# A nanobody against the ribonuclease P protein component

A proline in a loop of the target, the ribonuclease P protein component, lay at the heart of this site, against a tyrosine, a tryptophan and a valine of the starting nanobody. No assay was run: all structures and binding outcomes here were computed predictions.

Target: MMALTFRLRKHSDYQRVYKASRKQFAKQMTYFFTLRPQLGPDGTPLRDAEESTPRVGLTVGKVMGKAVDRNRIKRRMREAVRRNIASLSLPVDVVLHPRRSVIDLDFTVLDREVAQVFRMIQKAAEKQQEKQQDKQQNAPPPAS

Starting nanobody: EVQLVESGGGLVQAGGSLRLSCVASGILLSYQILAWYRQPPGNERDWVATIQGSKTYYADSVKGRFTVSRDNAKNTLYLQMNSLEPEDTATYYCWDVNRKIWGQGTLVTVSS

Predicted complex (target, then binder):
Amino acid sequence: MMALTFRLRKHSDYQRVYKASRKQFAKQMTYFFTLRPQLGPDGTPLRDAEESTPRVGLTVGKVMGKAVDRNRIKRRMREAVRRNIASLSLPVDVVLHPRRSVIDLDFTVLDREVAQVFRMIQKAAEKQQEKQQDKQQNAPPPAS
Amino acid sequence: EVQLVESGGGLVQAGGSLRLSCVASGILLSYQILAWYRQPPGNERDWVATIQGSKTYYADSVKGRFTVSRDNAKNTLYLQMNSLEPEDTATYYCWDVNRKIWGQGTLVTVSS
């Protein structure tokens, strides 16, 4: 599959994630994430495939090095994301900001760090899902 | 193989009750948003109820009569249907919202 169905692509989606969340820290990267709504206001499920899948974006700024170095970071990160995306089972939008250390990091270590980051995101998203539903339960019911 | 299998359907008199079950195999239902839909004969599938965490939602036509619940230890979603009416006659389906998986369906017939 050459098309990455889990890639966050639009600039506006990156901005939405940054606005809706706070920077989180791991050893080899910083990251942001937010949970997309999974239900309409009346509790009817959103059945569009894009609304139900995790999406992951990368930001690798010019401060990370020359184009060759930035492309190497991107390639290594994309592979680690691909190997671990299945651990995200909620519709989260994630933005990863790898540190320069990713250029030379043993891939097994990088892979393990992405796995840990995704586990932390999944747990946090599960808690957010519970909170969002509690707030929706307290909202007035829709008019008939 | 990943499957959702509904059971508990059948023929019941108006005013009666049925409890539907949807058992998952090959996947865990934990932390998933789950829903019940129904398809009356000759019609499209209509949303019935949703459960997400502790929160439940119901279509207006079933509020007060139907209750959705789940038992994660048994990997099972339930729909308790009380005060059944002939208009509740349909094939009932469970739906895993996150994974986009439908069950096979179970027929409920409510006679007057």
């Amino acid at each position: 599959m050459m098309a990455l169905t889990f890639r966050l692509r639009k600039h506006s989606d990156y901005q939405r994630v940054y606005k809706a969340s706070r920077k989180q820290f791991a050893k080899q990267m910083t990251y942001f994430f937010t949970l997309r709504p999974q239900l309409g206001p009346d509790g009817t499920p959103l059945r569009d495939a894009e609304e139900s899948t995790p999406r992951v974006g990368l930001t690798v700024g010019k401060v990370m090095g020359k184009a060759v170095d930035r492309n190497r970071i991107k390639r290594r990160m994309r592979e680690a994301v691909r190997r671990n995306i299945a651990s995200l089972s909620l519709p989260v939008d994630v933005v990863l900001h790898p540190r320069r250390s990713v250029i030379d990091l043993d891939f097994t270590v990088l892979d393990r760090e992405v796995a840990q980051v995704f586990r932390m995101i999944q747990k946090a998203a599960e808690k957010q899902q519970e909170k969002q539903q509690d707030k929706q339960q307290n909202a007035p019911p829709p008019a008939s | 193989e990943v499957q959702l299998v509904e059971s508990g359907g059948g023929l019941v008199q108006a005013g009666g009750s049925l409890r539907l079950s949807c058992v998952a195999s090959g996947i865990l239902l934990s932390y998933q948003i789950l829903a019940w839909y129904r398809q009356p004969p000759g019609n499209e599938r209509d949303w019935v109820a949703t459960i997400q965490g502790s929160k439940t939602y119901y279509a207006d036509s079933v509020k007060g009569r139907f209750t959705v619940s789940r038992d994660n230890a048994k990997n099972t979603l339930y729909l308790q249907m009380n005060s059944l009416e002939p208009e509740d006659t349909a094939t009932y389906y469970c739906w895993d919202v996150n994974r986009k998986i439908w069950g096979q369906g179970t027929l409920v017939t409510v006679s007057s």

Residues are numbered sequentially along each chain, with no antibody scheme. The proline was the target's Pro45. A script chose the edits and made each variant from the running best.

## The helix and the stretch beyond it

The first variant changed binder tyrosine 31 to aspartate in CDR1 and lysine 55 to arginine in CDR2. The tyrosine had rested on Glu126 of the target's helix, and the lysine had grazed target Gln136. The pair was likely a wash in the prediction and was not kept. Asp31 found no steady partner, while Arg55 lay against target Gln137.

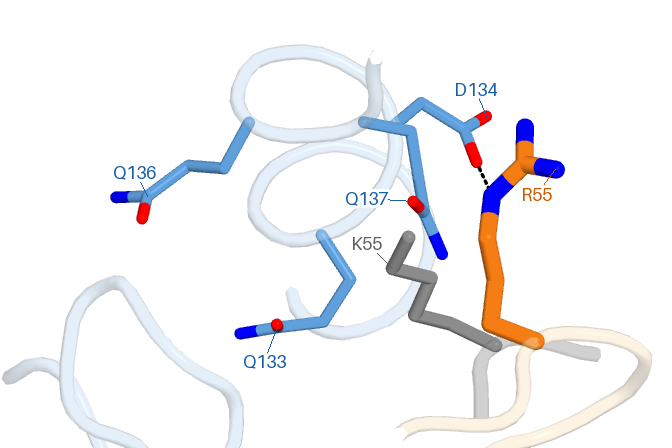
Lysine 55 to arginine near target Gln136 and Gln137, with the old side chain gray, the new one orange and target residues blue. The close-ups each come from a single predicted structure, whose polar contacts are dashed; a bond that most other predictions lack is treated as absent in the text.

Tyrosine 31 to glutamate came with tryptophan 95 to tyrosine, at a CDR3 position that had brushed target Pro45 and Arg47. With these edits, the modelled binder appeared to bind just as tightly, and neither was kept. Glu31 gave up target Glu126 for a backbone hydrogen bond with Gln133, and Tyr95 retained the light contacts. The ring at 31 seemed dispensable at this stage.

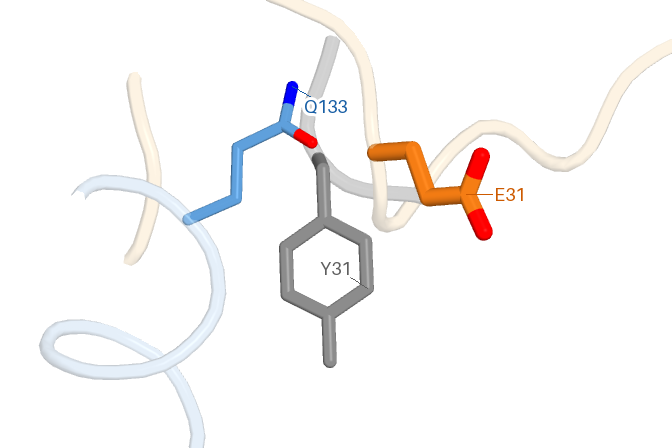
Tyrosine 31 to glutamate near target Gln133, with the old binder laid onto the new pose.

Glutamine 52 to valine altered a CDR2 residue lying against target Leu39. This variant was predicted to bind better and became the running best. Val52 held Leu39 and added target Gln129, while binder Lys55 formed a salt bridge with target Asp134 and binder Tyr57 reached target Gln133. A compact, nonpolar side chain probably fitted between loop and helix better than a flexible amide.

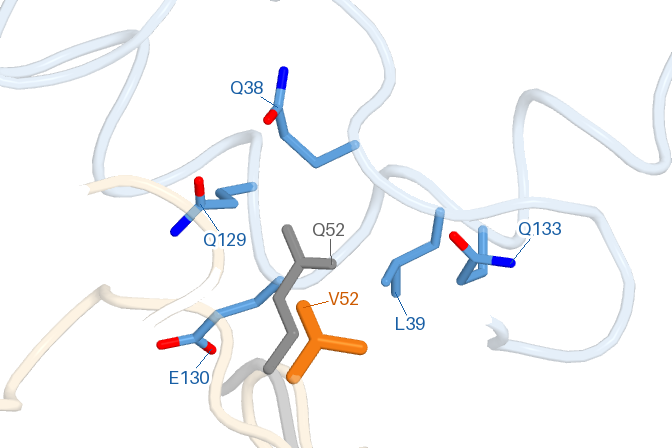
Glutamine 52 to valine among target Leu39, Gln129 and Gln133.

## CDR2 and the glycine in the target's loop

Threonine 56 to glutamine changed a CDR2 residue with no steady target contact. The edit likely made no difference to predicted binding and was set aside. Gln56 found no partner either, so this was probably just an exchange of polar groups outside the interface.

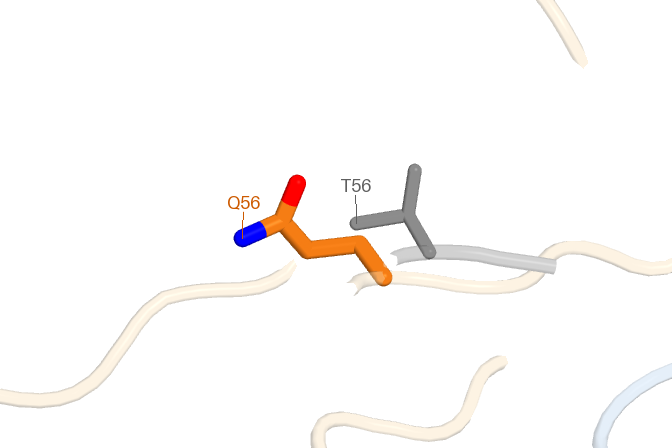
Threonine 56 to glutamine, with no target residue close enough to draw.

The next variant combined glutamine 32 to leucine, serine 54 to aspartate and tyrosine 57 to phenylalanine. Gln32 in CDR1 had skimmed target Leu90 and Gln129, Ser54 in CDR2 had no lasting partner, and Tyr57 had covered target Asp42, Gly43 and Gln133. The binder appeared to bind less tightly in the model, and the edits were dropped.

Leu32 made a backbone hydrogen bond with target Gln133, Asp54 stayed unpaired, and Phe57 retained only Asp42 and Gly43. Binder Tyr31 also left target Glu126. No single edit could be blamed.

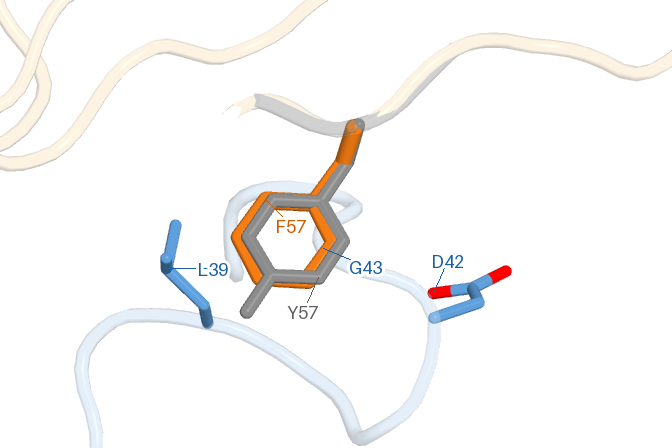
Tyrosine 57 to phenylalanine beside target Asp42 and Gly43, with the old binder laid onto the new pose.

Tyrosine 57 to phenylalanine was tried again, with threonine 56 to glutamine and, in CDR1, leucine 34 to tyrosine. Of the old residues, only Tyr57 had steadily touched the target. The variant was computed to bind better, and all three edits entered the running best.

Phe57 still covered target Asp42 and Gly43, while Tyr34 and Gln56 had no steady partners. Binder Ser30 gained a hydrogen bond to target Glu130 and binder Tyr31 reached target Leu90, though Val52 left target Leu39. CDR1 may have settled differently, but no edit could be credited alone.

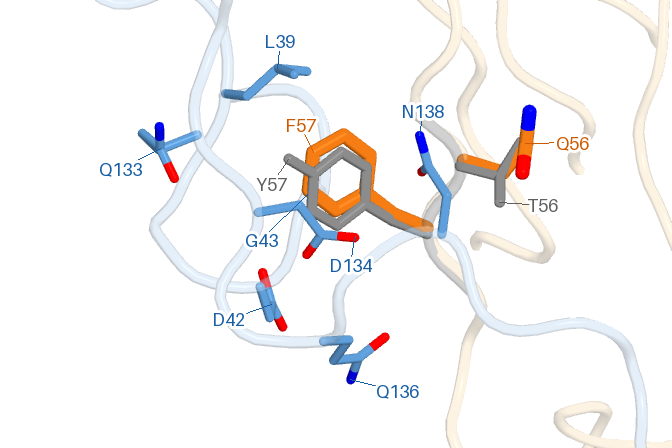
Tyrosine 57 to phenylalanine and threonine 56 to glutamine near target Asp42, Gly43 and Gln133, with the old binder laid onto the new pose.

## Glutamine and glutamate on the helix

Valine 52 to alanine, tyrosine 58 to leucine and lysine 100 to glycine came together. Val52 had leaned on target Gln129, Tyr58 in CDR2 had no steady contact, and Lys100 in CDR3 had brushed target Glu50 and Ser52. The set was likely a large setback for predicted binding and was discarded. The pose shifted, Ala52 met target Gln133 instead, and binder Asn98 lost its hydrogen bond to target Gln129. Lost bulk at 52 was one possible cause, as was a looser CDR3.

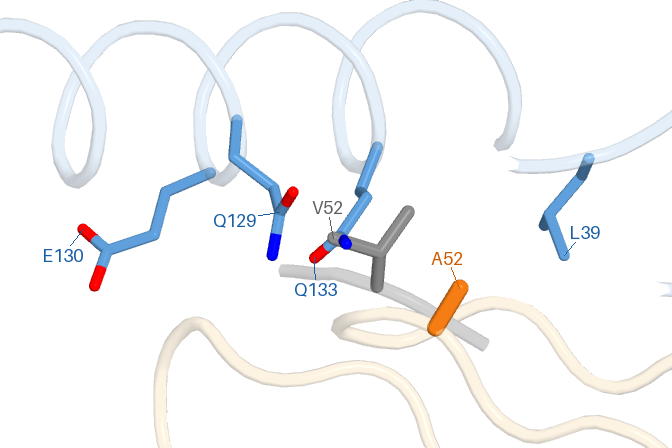
Valine 52 to alanine near target Leu39, Gln129 and Gln133.

Serine 30 to leucine was paired with serine 54 to lysine. Ser30 had hydrogen-bonded to target Glu130, whereas Ser54 had been unpaired. With these edits, the modelled binder appeared to bind far less tightly, so both were dropped. Neither new residue engaged the target steadily. Leucine has no hydroxyl to offer a carboxylate, which may explain the loss, although Lys54 could have contributed.

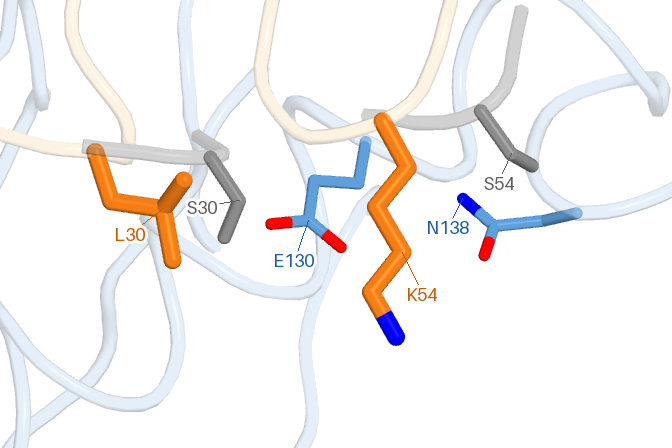
Serine 54 to lysine and serine 30 to leucine, with target Glu130 and Asn138.

## Around the proline and leucine

Alanine 35 to glutamate changed a CDR1 residue in slight contact with target Pro45. The variant was predicted to bind far worse and was not kept. The model could not place it on the target with confidence. A longer, charged side chain probably had neither room nor a partner beside the nonpolar proline ring.

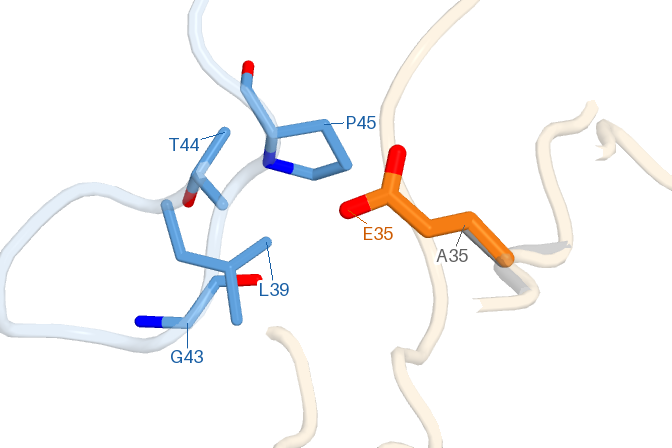
Alanine 35 to glutamate near target Leu39 and Pro45, with the variant laid onto the earlier design's pose.

Isoleucine 33 to proline came with phenylalanine 57 to leucine. Ile33 in CDR1 had spanned target Gln38, Leu39 and Gln129, and Phe57 had covered target Asp42 and Gly43. The pair was likely a major setback in the prediction and was abandoned. Pro33 held only Gln129, and Leu57 traded Asp42 for target Gln133 and Gln137. Binder Ser30 also lost target Glu130. Both edits reduced contact with the target's loop, so either might have been responsible.

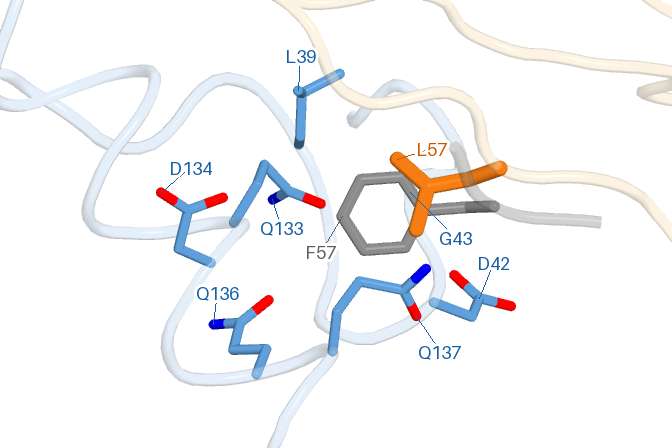
Phenylalanine 57 to leucine near target Asp42, Gly43, Gln133 and Gln137.

## The edge by CDR3

Lysine 100 to asparagine replaced the side chain that had grazed target Glu50 and Ser52. The binder appeared to bind just as tightly in the model, and the running best stood. Asn100 had no steady contact, which suggested that the lysine's charge had contributed little.

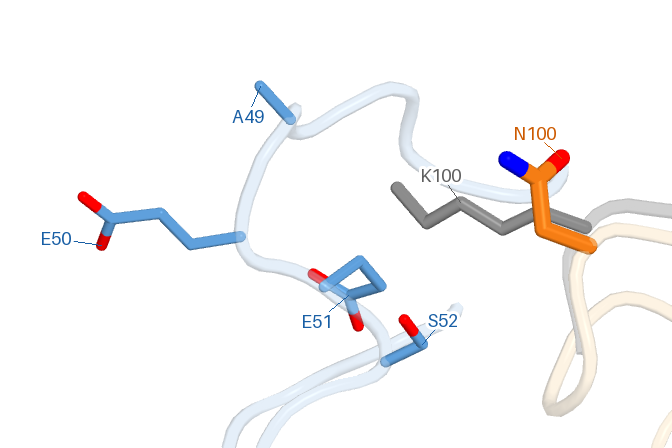
Lysine 100 to asparagine near target Glu50 and Ser52.

Lysine 100 to phenylalanine put a ring at the same lightly engaged position. This variant was predicted to bind about as well and was not adopted. Phe100 rested on target Ala49, and binder Trp95 settled against target Pro45 and Arg47. This edge seemed to accept charged, polar and aromatic residues alike.

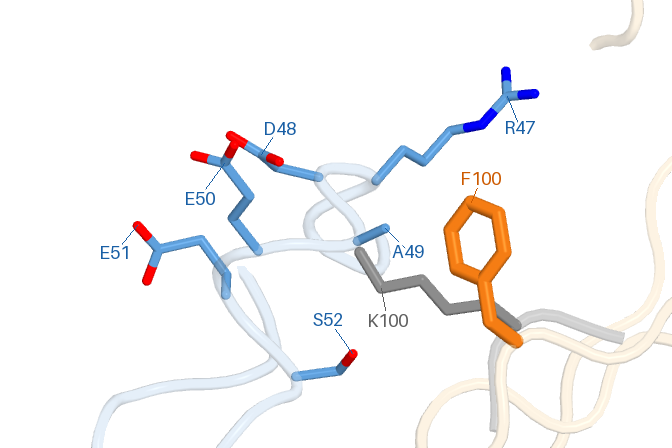
Lysine 100 to phenylalanine near target Arg47, Ala49 and Ser52.

## The face against the loop

Phenylalanine 57 to leucine returned with valine 97 to serine. The ring had lain over target Asp42 and Gly43, and Val97 in CDR3 against target Pro45. Together they were likely a large setback for computed binding, and neither was kept. Leu57 again lost Asp42, and Ser97 only brushed Pro45 and target Ser52. Binder Trp47 came off Pro45, and binder Thr50 off target Leu39. The loop probably preferred a flat ring and a nonpolar neighbor for its proline, though the edits were not separated.

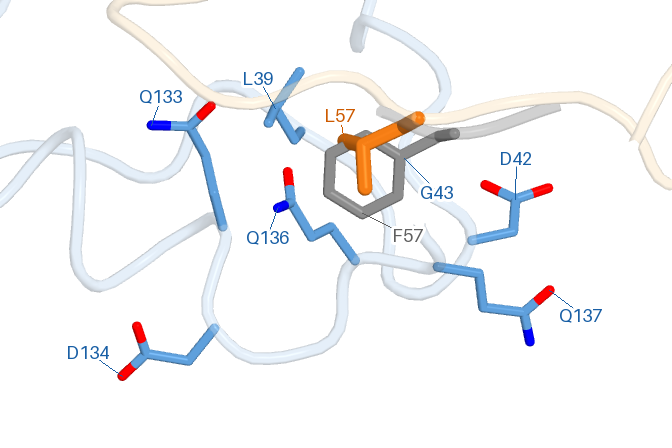
Phenylalanine 57 to leucine near target Asp42, Gly43 and Gln136.

Three CDR2 edits followed: threonine 50 to isoleucine, glycine 53 to aspartate and serine 54 to isoleucine. Thr50 had touched target Leu39 and hydrogen-bonded to the backbone of target Gly43, Gly53 had skimmed target Glu130, and Ser54 had been free. The modelled binder appeared to bind far less tightly, and the set was discarded. No reliable pose emerged. Losing the threonine's hydroxyl or bringing an acid near Glu130 were both plausible causes.

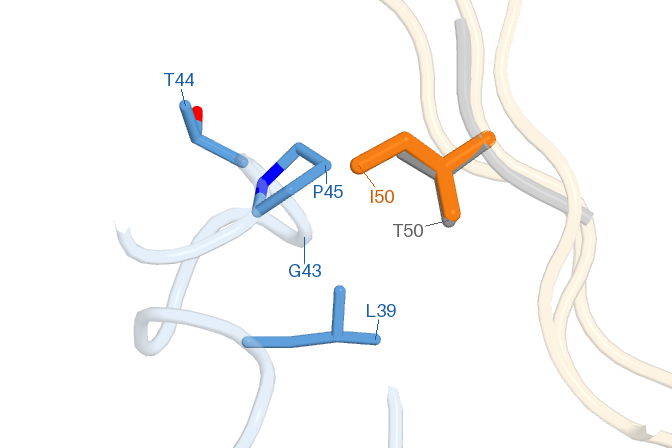
Threonine 50 to isoleucine near target Leu39 and Gly43, with the variant laid onto the earlier design's pose.

## CDR1 along the helix

Serine 30 to aspartate came with serine 54 to asparagine and tyrosine 58 to arginine. Only Ser30 had held a steady partner, target Glu130. The variant was predicted to bind far worse and was dropped. None of the new residues made lasting contact. Like leucine, aspartate could not replace the hydroxyl's hydrogen bond, and Glu130 may also have repelled it. However, both variants at 30 also changed Ser54, leaving the cause uncertain.

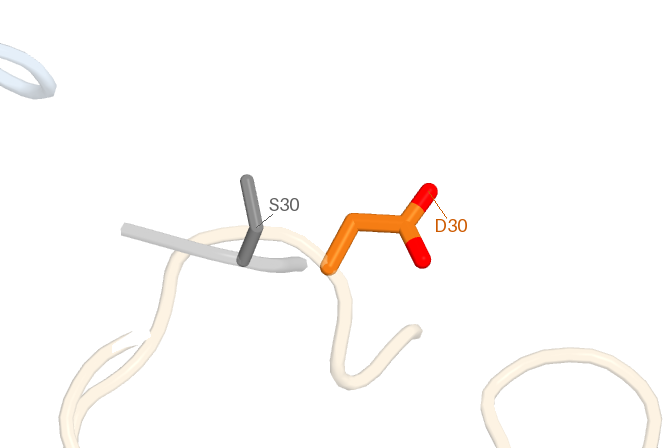
Serine 30 to aspartate, with the old binder laid onto the new pose and no target residue close enough to draw.

Leucine 29 to serine was paired with glutamine 32 to leucine, both in CDR1. Leu29 had no steady partner, and Gln32 had grazed target Gln129. The pair was likely an improvement in the prediction and became the running best. Ser29 stayed unpaired, Leu32 still only grazed Gln129, and binder Asn98 gained contact with target Leu90. These small changes did not explain the gain.

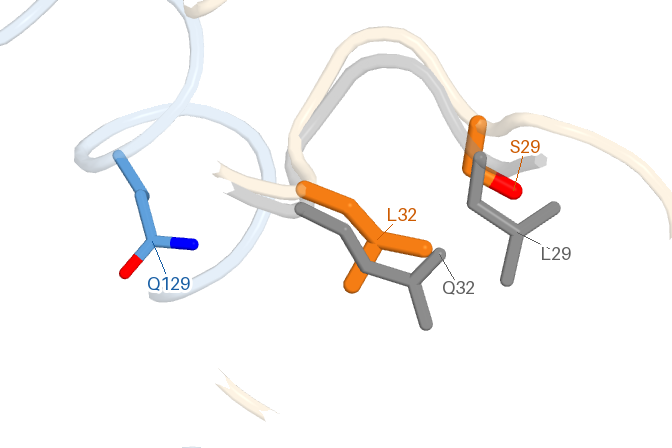
Glutamine 32 to leucine and leucine 29 to serine, with target Gln129.

## The resulting interface

That variant was the best overall, with a confidently modelled interface and far better predicted binding than the start. It carried Ser29, Leu32, Tyr34, Val52, Gln56 and Phe57.

Final nanobody: EVQLVESGGGLVQAGGSLRLSCVASGILSSYLIYAWYRQPPGNERDWVATIVGSKQFYADSVKGRFTVSRDNAKNTLYLQMNSLEPEDTATYYCWDVNRKIWGQGTLVTVSS

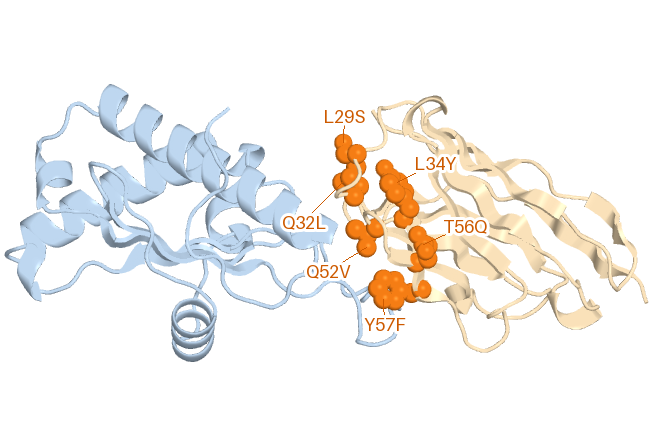
The final complex, with the target pale blue, the binder pale orange and side chains that differ from the start as orange spheres.

## What the target wants

The predictions favored nonpolar and aromatic cover for the target's loop: binder Tyr37, Trp47 and Val97 around Pro45, Ile33 against Leu39, and a ring at 57 over Asp42 and Gly43. Toward the helix, they favored a compact, branched residue at binder position 52, where valine was the only gain traced to a single edit.

Small polar residues supplied hydrogen bonds: binder Thr50 to the target's Gly43 backbone, Ser30 to Glu130, and Asn98 to Gln38 and Gln129. Binder positions 56 and 100 tolerated the single edits tried.

The clearest thing to avoid was a long, charged side chain at binder position 35. On the weaker evidence of combined edits, the predictions also argued against removing the hydroxyls at 30 and 50, shrinking 33, 52 or 97, losing the ring at 57, and replacing Ser54 or Tyr58.